# Reading replacements in a minibinder for a Sphingomonas response regulator

The target is a response regulator from Sphingomonas, possibly one domain of it: MTSSRPAALIVDDQPFIGMVASDILTESGFQTYHAYDARDAAAVLDEHPEIEVVVTEAQLPGDVNGLELCRQVSQLRPDVQLVLTSSDHDLQFTDVPEGARVLHKPYASGELKDVVGASDELEQV

The starting minibinder is: NNKREPPTEKERKEHLKRIEELKKLVAEVKKFVKEEGDKLNLIIAEEVYSLLEDMENSLKNGDGKFSDEEVKIRFGWVELYIRKIRRLM

This is the structural model for those sequences.
Amino acid sequence: MTSSRPAALIVDDQPFIGMVASDILTESGFQTYHAYDARDAAAVLDEHPEIEVVVTEAQLPGDVNGLELCRQVSQLRPDVQLVLTSSDHDLQFTDVPEGARVLHKPYASGELKDVVGASDELEQV
Amino acid sequence: NNKREPPTEKERKEHLKRIEELKKLVAEVKKFVKEEGDKLNLIIAEEVYSLLEDMENSLKNGDGKFSDEEVKIRFGWVELYIRKIRRLM
């Protein structure tokens, strides 16, 4: 029995970086969606229950940043894997939801792939 | 921690050469984006230029602080940027 195709939502106000992240996740077998802020992200999540992963930039425009988005998603969709990305290596994240992963930019593409569980598709020795 | 065996002079020169190659590549891609940016969406072109400028500044300010692995990761990101740019054009 084959697995259903996993889906991921990328949340980043920078469209080019969002496209690059999308390419990485697509190479891992994900269908991808992209949102530019937390309001757009919430709408996409509501429309697409097949989303299993959210990868969000910590700093987003508007009243809800990436950390607050992660807290909201953890309450509404506790089944979703959360990945928080940041270019600020000194930034301290308080109240990161349990199970959420933090990646500091620049990260190796393999780091992102490993965090989102591509290993479920790998042959075990 | 790089306390194992200090690099030879040859190894140090090759490391610095790789850093200079990365700086040159970043500058070349920046120049390409500036000159050909009208073939990209204007917002995309501005973002890509800013990303490359940030990387170039980080490399200049780093002055050899980057490990071999950190240099390799940055080459990988620039290659991903180039691939995406080519697809958008």
């Amino acid at each position: 029995m084959t697995s259903s195709r996993p889906a991921a939502l990328i949340v980043d106000d920078q469209p080019f970086i969002g496209m690059v992240a999308s390419d990485i996740l697509t190479e891992s077998g994900f269908q991808t969606y992209h949102a530019y802020d937390a309001r757009d992200a919430a709408a996409v999540l509501d429309e697409h229950p097949e989303i299993e992963v959210v990868v969000t930039e910590a700093q987003l425009p508007g009243d809800v940043n990436g950390l607050e988005l992660c807290r909201q998603v953890s309450q509404l969709r506790p089944d979703v894997q959360l990945v928080l990305t940041s270019s600020d290596h000194d930034l301290q994240f308080t109240d990161v939801p349990e199970g959420a992963r933090v990646l500091h930019k620049p990260y190796a593409s393999g780091e992102l792939k490993d965090v989102v569980g591509a290993s479920d598709e790998l042959e075990q020795v | 921690n790089n306390k194992r065996e200090p690099p030879t002079e040859k190894e140090r020169k090759e490391h610095l050469k790789r850093i200079e190659e990365l700086k040159k590549l970043v500058a070349e891609v920046k120049k390409f984006v500036k000159e050909e940016g009208d073939k990209l969406n204007l917002i995309i072109a501005e973002e890509v230029y800013s990303l490359l400028e940030d990387m170039e500044n980080s490399l200049k300010n780093g002055d050899g602080k980057f490990s071999d692995e950190e240099v390799k990761i940055r080459f990988g990101w620039v290659e991903l940027y180039i691939r995406k740019i080519r697809r958008l054009m």

All structures described here, and all gains and losses, are computational estimates rather than measurements.

## Mutant 1

What happens when the binder takes I44F in helix 2 and R74A in helix 3?

Prediction: The effect is negative, so the starting design remains the incumbent, the best design so far. F44 meets the same target residues as isoleucine (P15, F16 and M19), and A74 still touches the target's P106. Elsewhere, despite some new packing, binder E47 loses its hydrogen bond to the backbone of target I17, and binder L51 and L80 leave target I17 and V20, respectively. The larger ring may disturb its neighbours, but either replacement could be responsible.

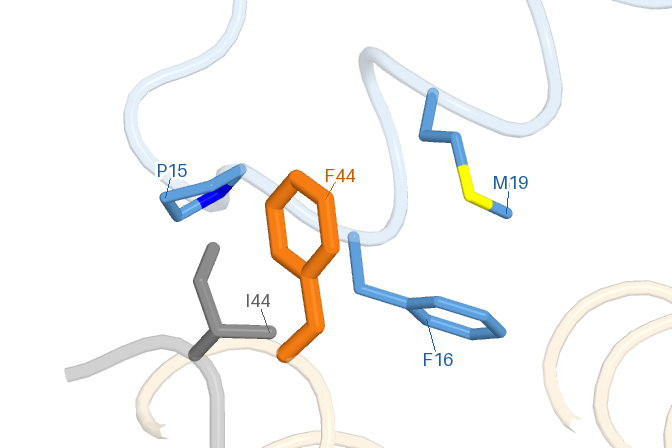
I44F beside target P15, F16 and M19, with the old side chain gray, the new one orange and target residues blue. Here and below, any dashes link polar atoms that lie close in one sampled model; a bond that most other predictions lack is treated as absent in the text.

## Mutant 2

How does the binder respond to A27K in helix 1 together with Y81F in helix 3?

Prediction: The effect is positive, and both replacements enter the incumbent. Binder position 27 makes no lasting contact before or after. F81 keeps the tyrosine's packing against target F16, I17 and V20, while binder W77 loses its hydrogen bond to the backbone of target Y107. Dropping a hydroxyl plausibly suits this nonpolar patch, though Y81F is not tested alone.

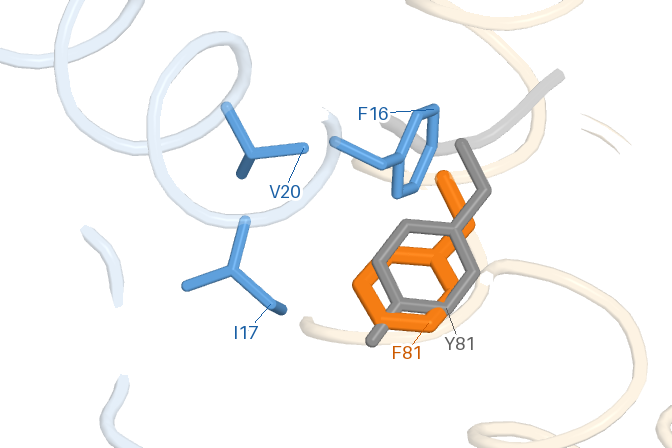
Y81F beside target F16, I17 and V20.

## Mutant 3

What follows from E47D in helix 2, combined with R74L, F81E and K84Y in helix 3?

Prediction: A strongly negative effect, with no reliable placement on the target. In the incumbent, E47 hydrogen-bonds to the backbone of target F16 and I17, and aspartate may be too short to do so. F81E brings charge to a nonpolar patch, K84Y removes the salt bridge to target D23, and R74L alters a contact with target P106. Their shares in the loss cannot be separated.

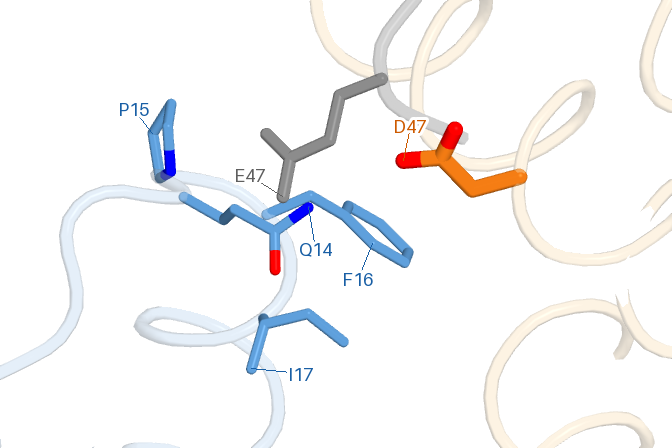
E47D, laid onto the earlier pose, near target Q14, P15, F16 and I17.

## Mutant 4

Suppose helix 2 takes I44V and E47D, while helix 3 takes W77P and R87E. What is the result?

Prediction: The effect is strongly negative, and the mutant has no dependable bound arrangement. Proline removes the ring that lies against target I17, K105, P106 and Y107, and it tends to break helices. R87E turns a salt-bridge partner of target D23 into a like charge, and both helix 2 replacements shorten interface side chains. Any of these could contribute.

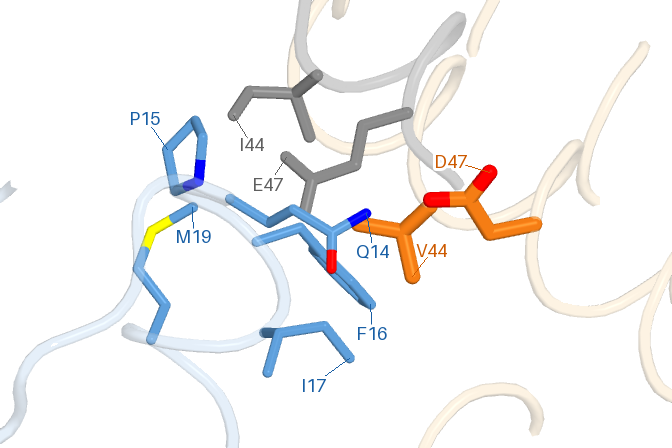
E47D and I44V, laid onto the earlier pose, near target Q14, P15, F16, I17 and M19.

## Mutant 5

What does the single replacement L80F do in helix 3?

Prediction: Its effect is large and negative. Leucine rests against target V20, I24 and S109, whereas phenylalanine lies against M19, V20 and D23. Binder F81 and K84 both lose target V20, and K84 also loses its packing on D23. The ring appears to crowd out its neighbours, a cost not offset by binder W77 reaching V20 and regaining its bond to target Y107.

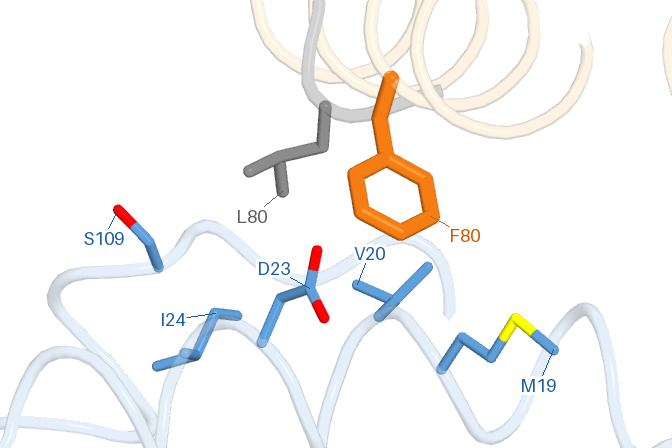
L80F among target M19, V20, D23, I24 and S109.

## Mutant 6

How does R74Y, also in helix 3, fare on its own?

Prediction: Here the effect is negative. Tyrosine packs against target P106 just as arginine does, and the only contact lost is between binder F81 and target V20. Aromatic rings often sit well on proline, so the local contacts do not explain the result.

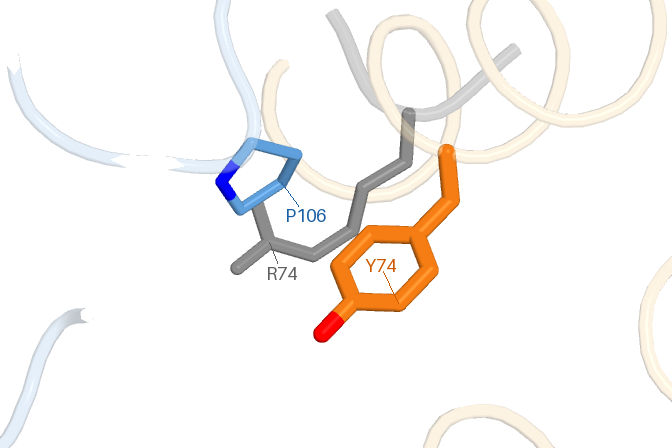
R74Y next to target P106.

## Mutant 7

What if helix 3 carries both F81W and L88I?

Prediction: The pair has a negative effect. W81 keeps target F16 and I17 but loses V20, and I88 keeps target F16 but loses M19. Binder L80 also leaves target I24, although binder L51 gains F16 and W77 bonds to the backbone of target Y107. Both replacements stay hydrophobic, so the difficulty is probably one of shape.

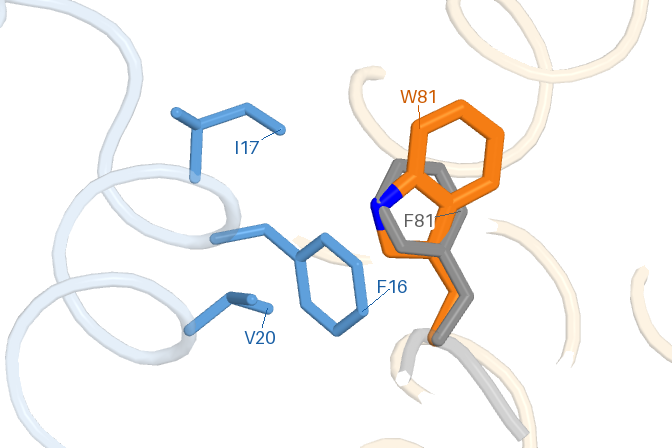
F81W beside target F16, I17 and V20.

## Mutant 8

What comes of E47L in helix 2, along with K84I, R87K and L88Q at the end of helix 3?

Prediction: The effect is negative by a wide margin, and the binder cannot be placed with confidence. Leucine cannot make E47's hydrogen bonds to the target backbone, and isoleucine cannot replace K84's salt bridge to target D23. Q88 is polar where leucine covers target F16 and M19. R87K preserves charge and looks mildest, but no replacement is isolated.

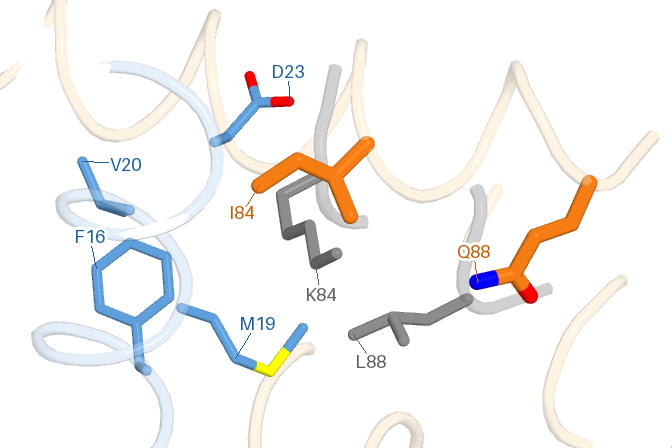
K84I and L88Q with target F16, M19, V20 and D23.

## Mutant 9

How do E47D and L51N in helix 2 combine with R74A and K84L in helix 3?

Prediction: Their joint effect is strongly negative, and the binder shifts on the target. D47 only grazes target Q14, without glutamate's backbone hydrogen bonds. N51 loses target I17, A74 hardly reaches target P106, and L84 retains only target M19, giving up the salt bridge to D23. Binder F81 also leaves target I17 and V20. New packing by binder L40 and W77 seems too little to replace these anchors.

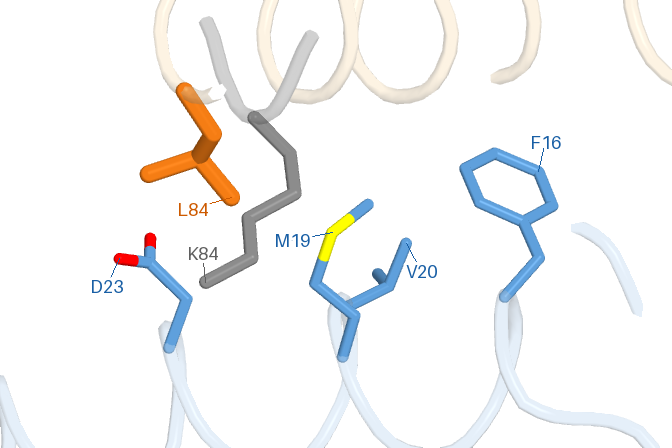
K84L with target F16, M19, V20 and D23.

## Mutant 10

What is the effect of E47K in helix 2, plus I73V, L80Q and L88F in helix 3?

Prediction: It is strongly negative, and no trustworthy complex emerges. Lysine cannot accept hydrogen bonds from the target backbone as glutamate can. V73 offers less surface to target P106, Y107 and A108, Q80 brings a polar group toward target V20 and I24, and F88 adds bulk near target F16 and M19. Several of these may matter at once.

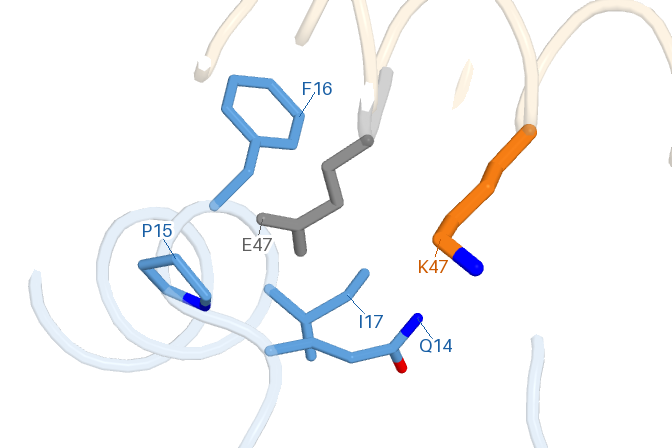
E47K, laid onto the earlier pose, near target Q14, P15, F16 and I17.

## Mutant 11

What happens with L25E and E36Q in helix 1, and E70D and W77Y in helix 3?

Prediction: The effect is positive, and all four pass into the incumbent. The binder settles into a shifted position, with both helix 1 sites still lacking steady contact. D70 now touches target P106. Y77 keeps P106, exchanges target I17 and K105 for F16 and V20, and hydrogen-bonds to the backbone of target Y107.

Binder L80 and F81 gain target M19, and L80 trades target I24 for D23. Binder E47 and L51 let go of target I17, but E47 keeps its bond to F16. Tyrosine may link the target's helix and loop better than tryptophan, though the credit belongs to the whole set.

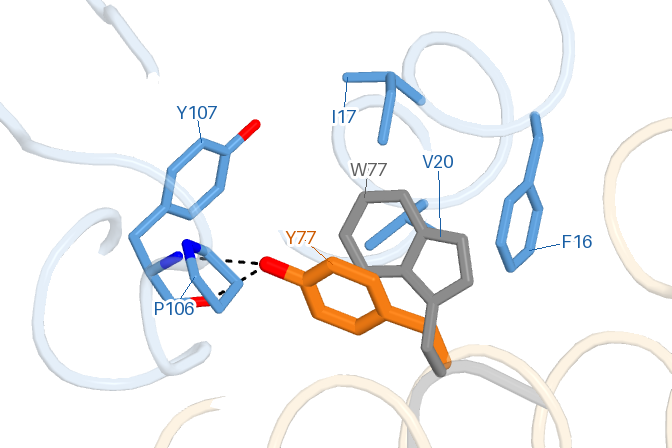
W77Y, with the old binder laid onto the new pose, among target F16, I17, V20, P106 and Y107.

## Mutant 12

What does E47I alone do in helix 2?

Prediction: This replacement has a large negative effect and leaves the binding position uncertain. The incumbent's glutamate hydrogen-bonds to the backbone of target F16, at the start of a helix, where exposed amide groups welcome a carboxylate. Isoleucine could pack there but cannot cap the helix, which probably explains the loss.

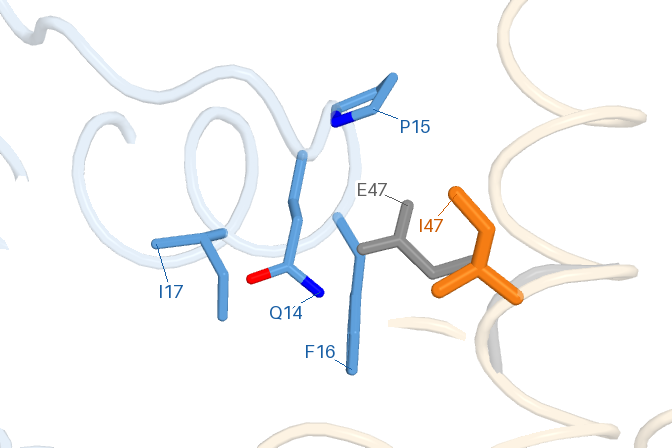
E47I, laid onto the earlier pose, near target Q14, P15, F16 and I17.

## Mutant 13

How does the binder take to E47Q in helix 2 with D70I in helix 3?

Prediction: The effect is strongly negative, without a credible docked structure. Glutamine has glutamate's length and can hydrogen-bond, so the result suggests that charge also matters beside target F16. However, D70I changes a contact with target P106 at the same time and may share the blame.

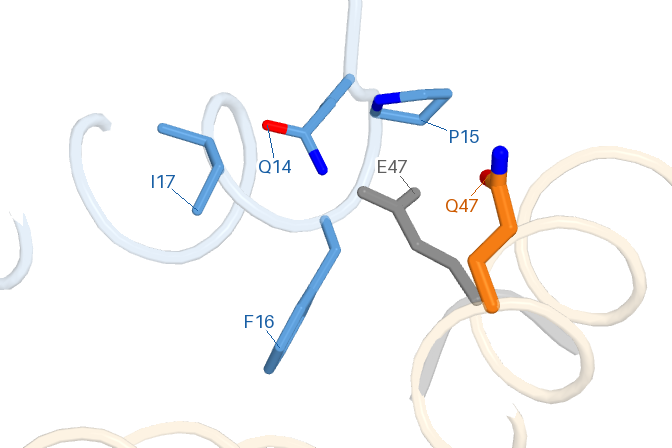
E47Q, laid onto the earlier pose, near target Q14, P15, F16 and I17.

## Mutant 14

What if the only replacement is Y77R in helix 3?

Prediction: A large negative effect follows, and the binder's placement becomes unreliable. Tyrosine lies among target F16, V20 and P106 while bonding to the backbone of Y107. Arginine can donate hydrogen bonds too, but its flexible, charged side chain is probably a poor substitute for a ring in these nonpolar surroundings.

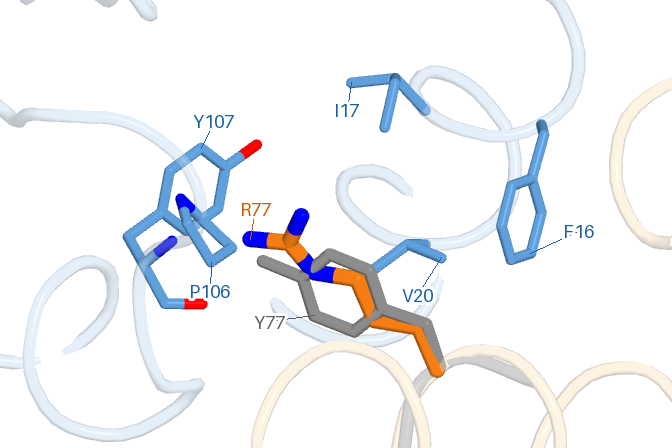
Y77R, laid onto the earlier pose, among target F16, I17, V20, P106 and Y107.

## Mutant 15

What results from I44W and V48I, a turn apart in helix 2?

Prediction: Together they have a strongly negative effect. W44 keeps target P15 and F16 and adds M19, while I48 still meets F16. Yet binder E47 loses its backbone hydrogen bond to F16, Y77 loses its packing on that residue, and D70 leaves target P106. The extra bulk may push these anchors away, outweighing gains such as a salt bridge from binder R83 to target E27.

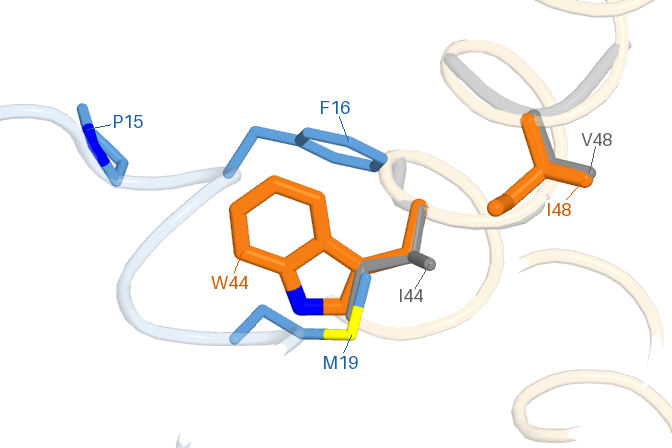
I44W and V48I, with the old binder laid onto the new pose, beside target P15, F16 and M19.

## Mutant 16

How does V48M in helix 2 fare alongside D70V in helix 3?

Prediction: The effect is heavily negative, and no convincing binding position is found. In the incumbent, V48 touches target F16 and D70 touches target P106. Methionine may be too long for the first site, and valine is uncharged and less suited to a helix at the second. Neither explanation is tested separately.

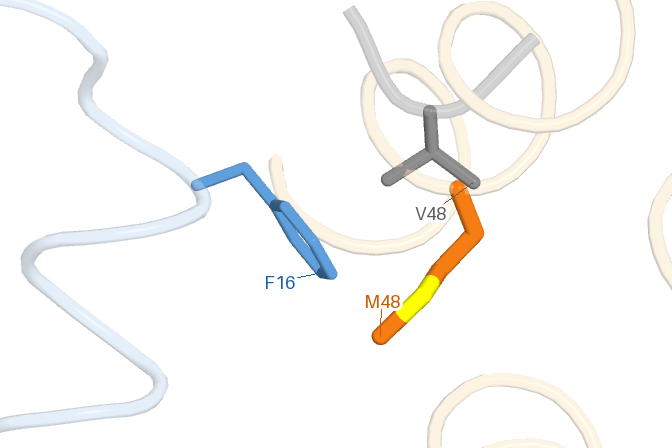
V48M next to target F16.

## Mutant 17

What does R74Y do in helix 3 of the present incumbent?

Prediction: The effect is positive, and the replacement is kept. Tyrosine takes over arginine's packing against target P106, with no other contact changing. The same replacement is negative in mutant 6, so context matters. The shifted pose, with binder D70 and Y77 nearby, may present the ring better to the proline, but the contacts alone do not show why.

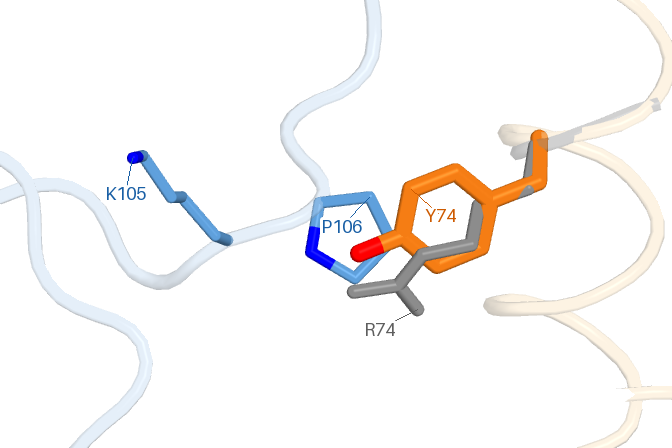
R74Y near target K105 and P106.

## What this target asks of a binder

The best design overall carries L25E, A27K, E36Q, E70D, R74Y, W77Y and Y81F: NNKREPPTEKERKEHLKRIEELKKEVKEVKKFVKEQGDKLNLIIAEEVYSLLEDMENSLKNGDGKFSDEDVKIYFGYVELFIRKIRRLM

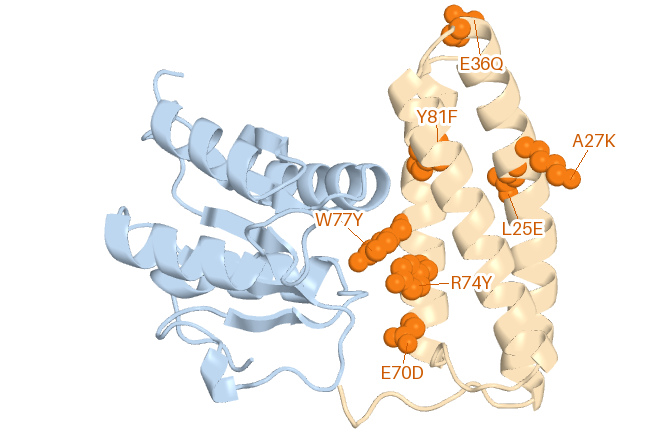
The final complex, with the target pale blue, the binder pale orange and side chains that differ from the start as orange spheres.

This design is predicted to be far better than the start, and its interface is modelled with confidence.

Around target P15 and F16, the predictions favor glutamate at binder position 47, bonded to the backbone and surrounded by modest aliphatic side chains: L40, I44 and V48. Every mutant that replaces E47 fares far worse, although only E47I tests it alone.

Farther along the target's helix, they favor binder L80 against M19 and V20, F81 against M19, and K84 in a salt bridge with D23. Binder Y77 connects target F16 and V20 to the loop at P106 and Y107. Binder D70, I73 and Y74 cover target P106, with tyrosine at 74 favored only in the later background. From a binder loop, R4 bonds to the backbone of target P106 and pairs with target E111.

The predictions disfavor phenylalanine at binder position 80 and arginine at 77. Combined replacements also argue, less directly, against extra bulk at 44 and 48, proline at 77, glutamate or tryptophan at 81, and losing the positive charge at 84.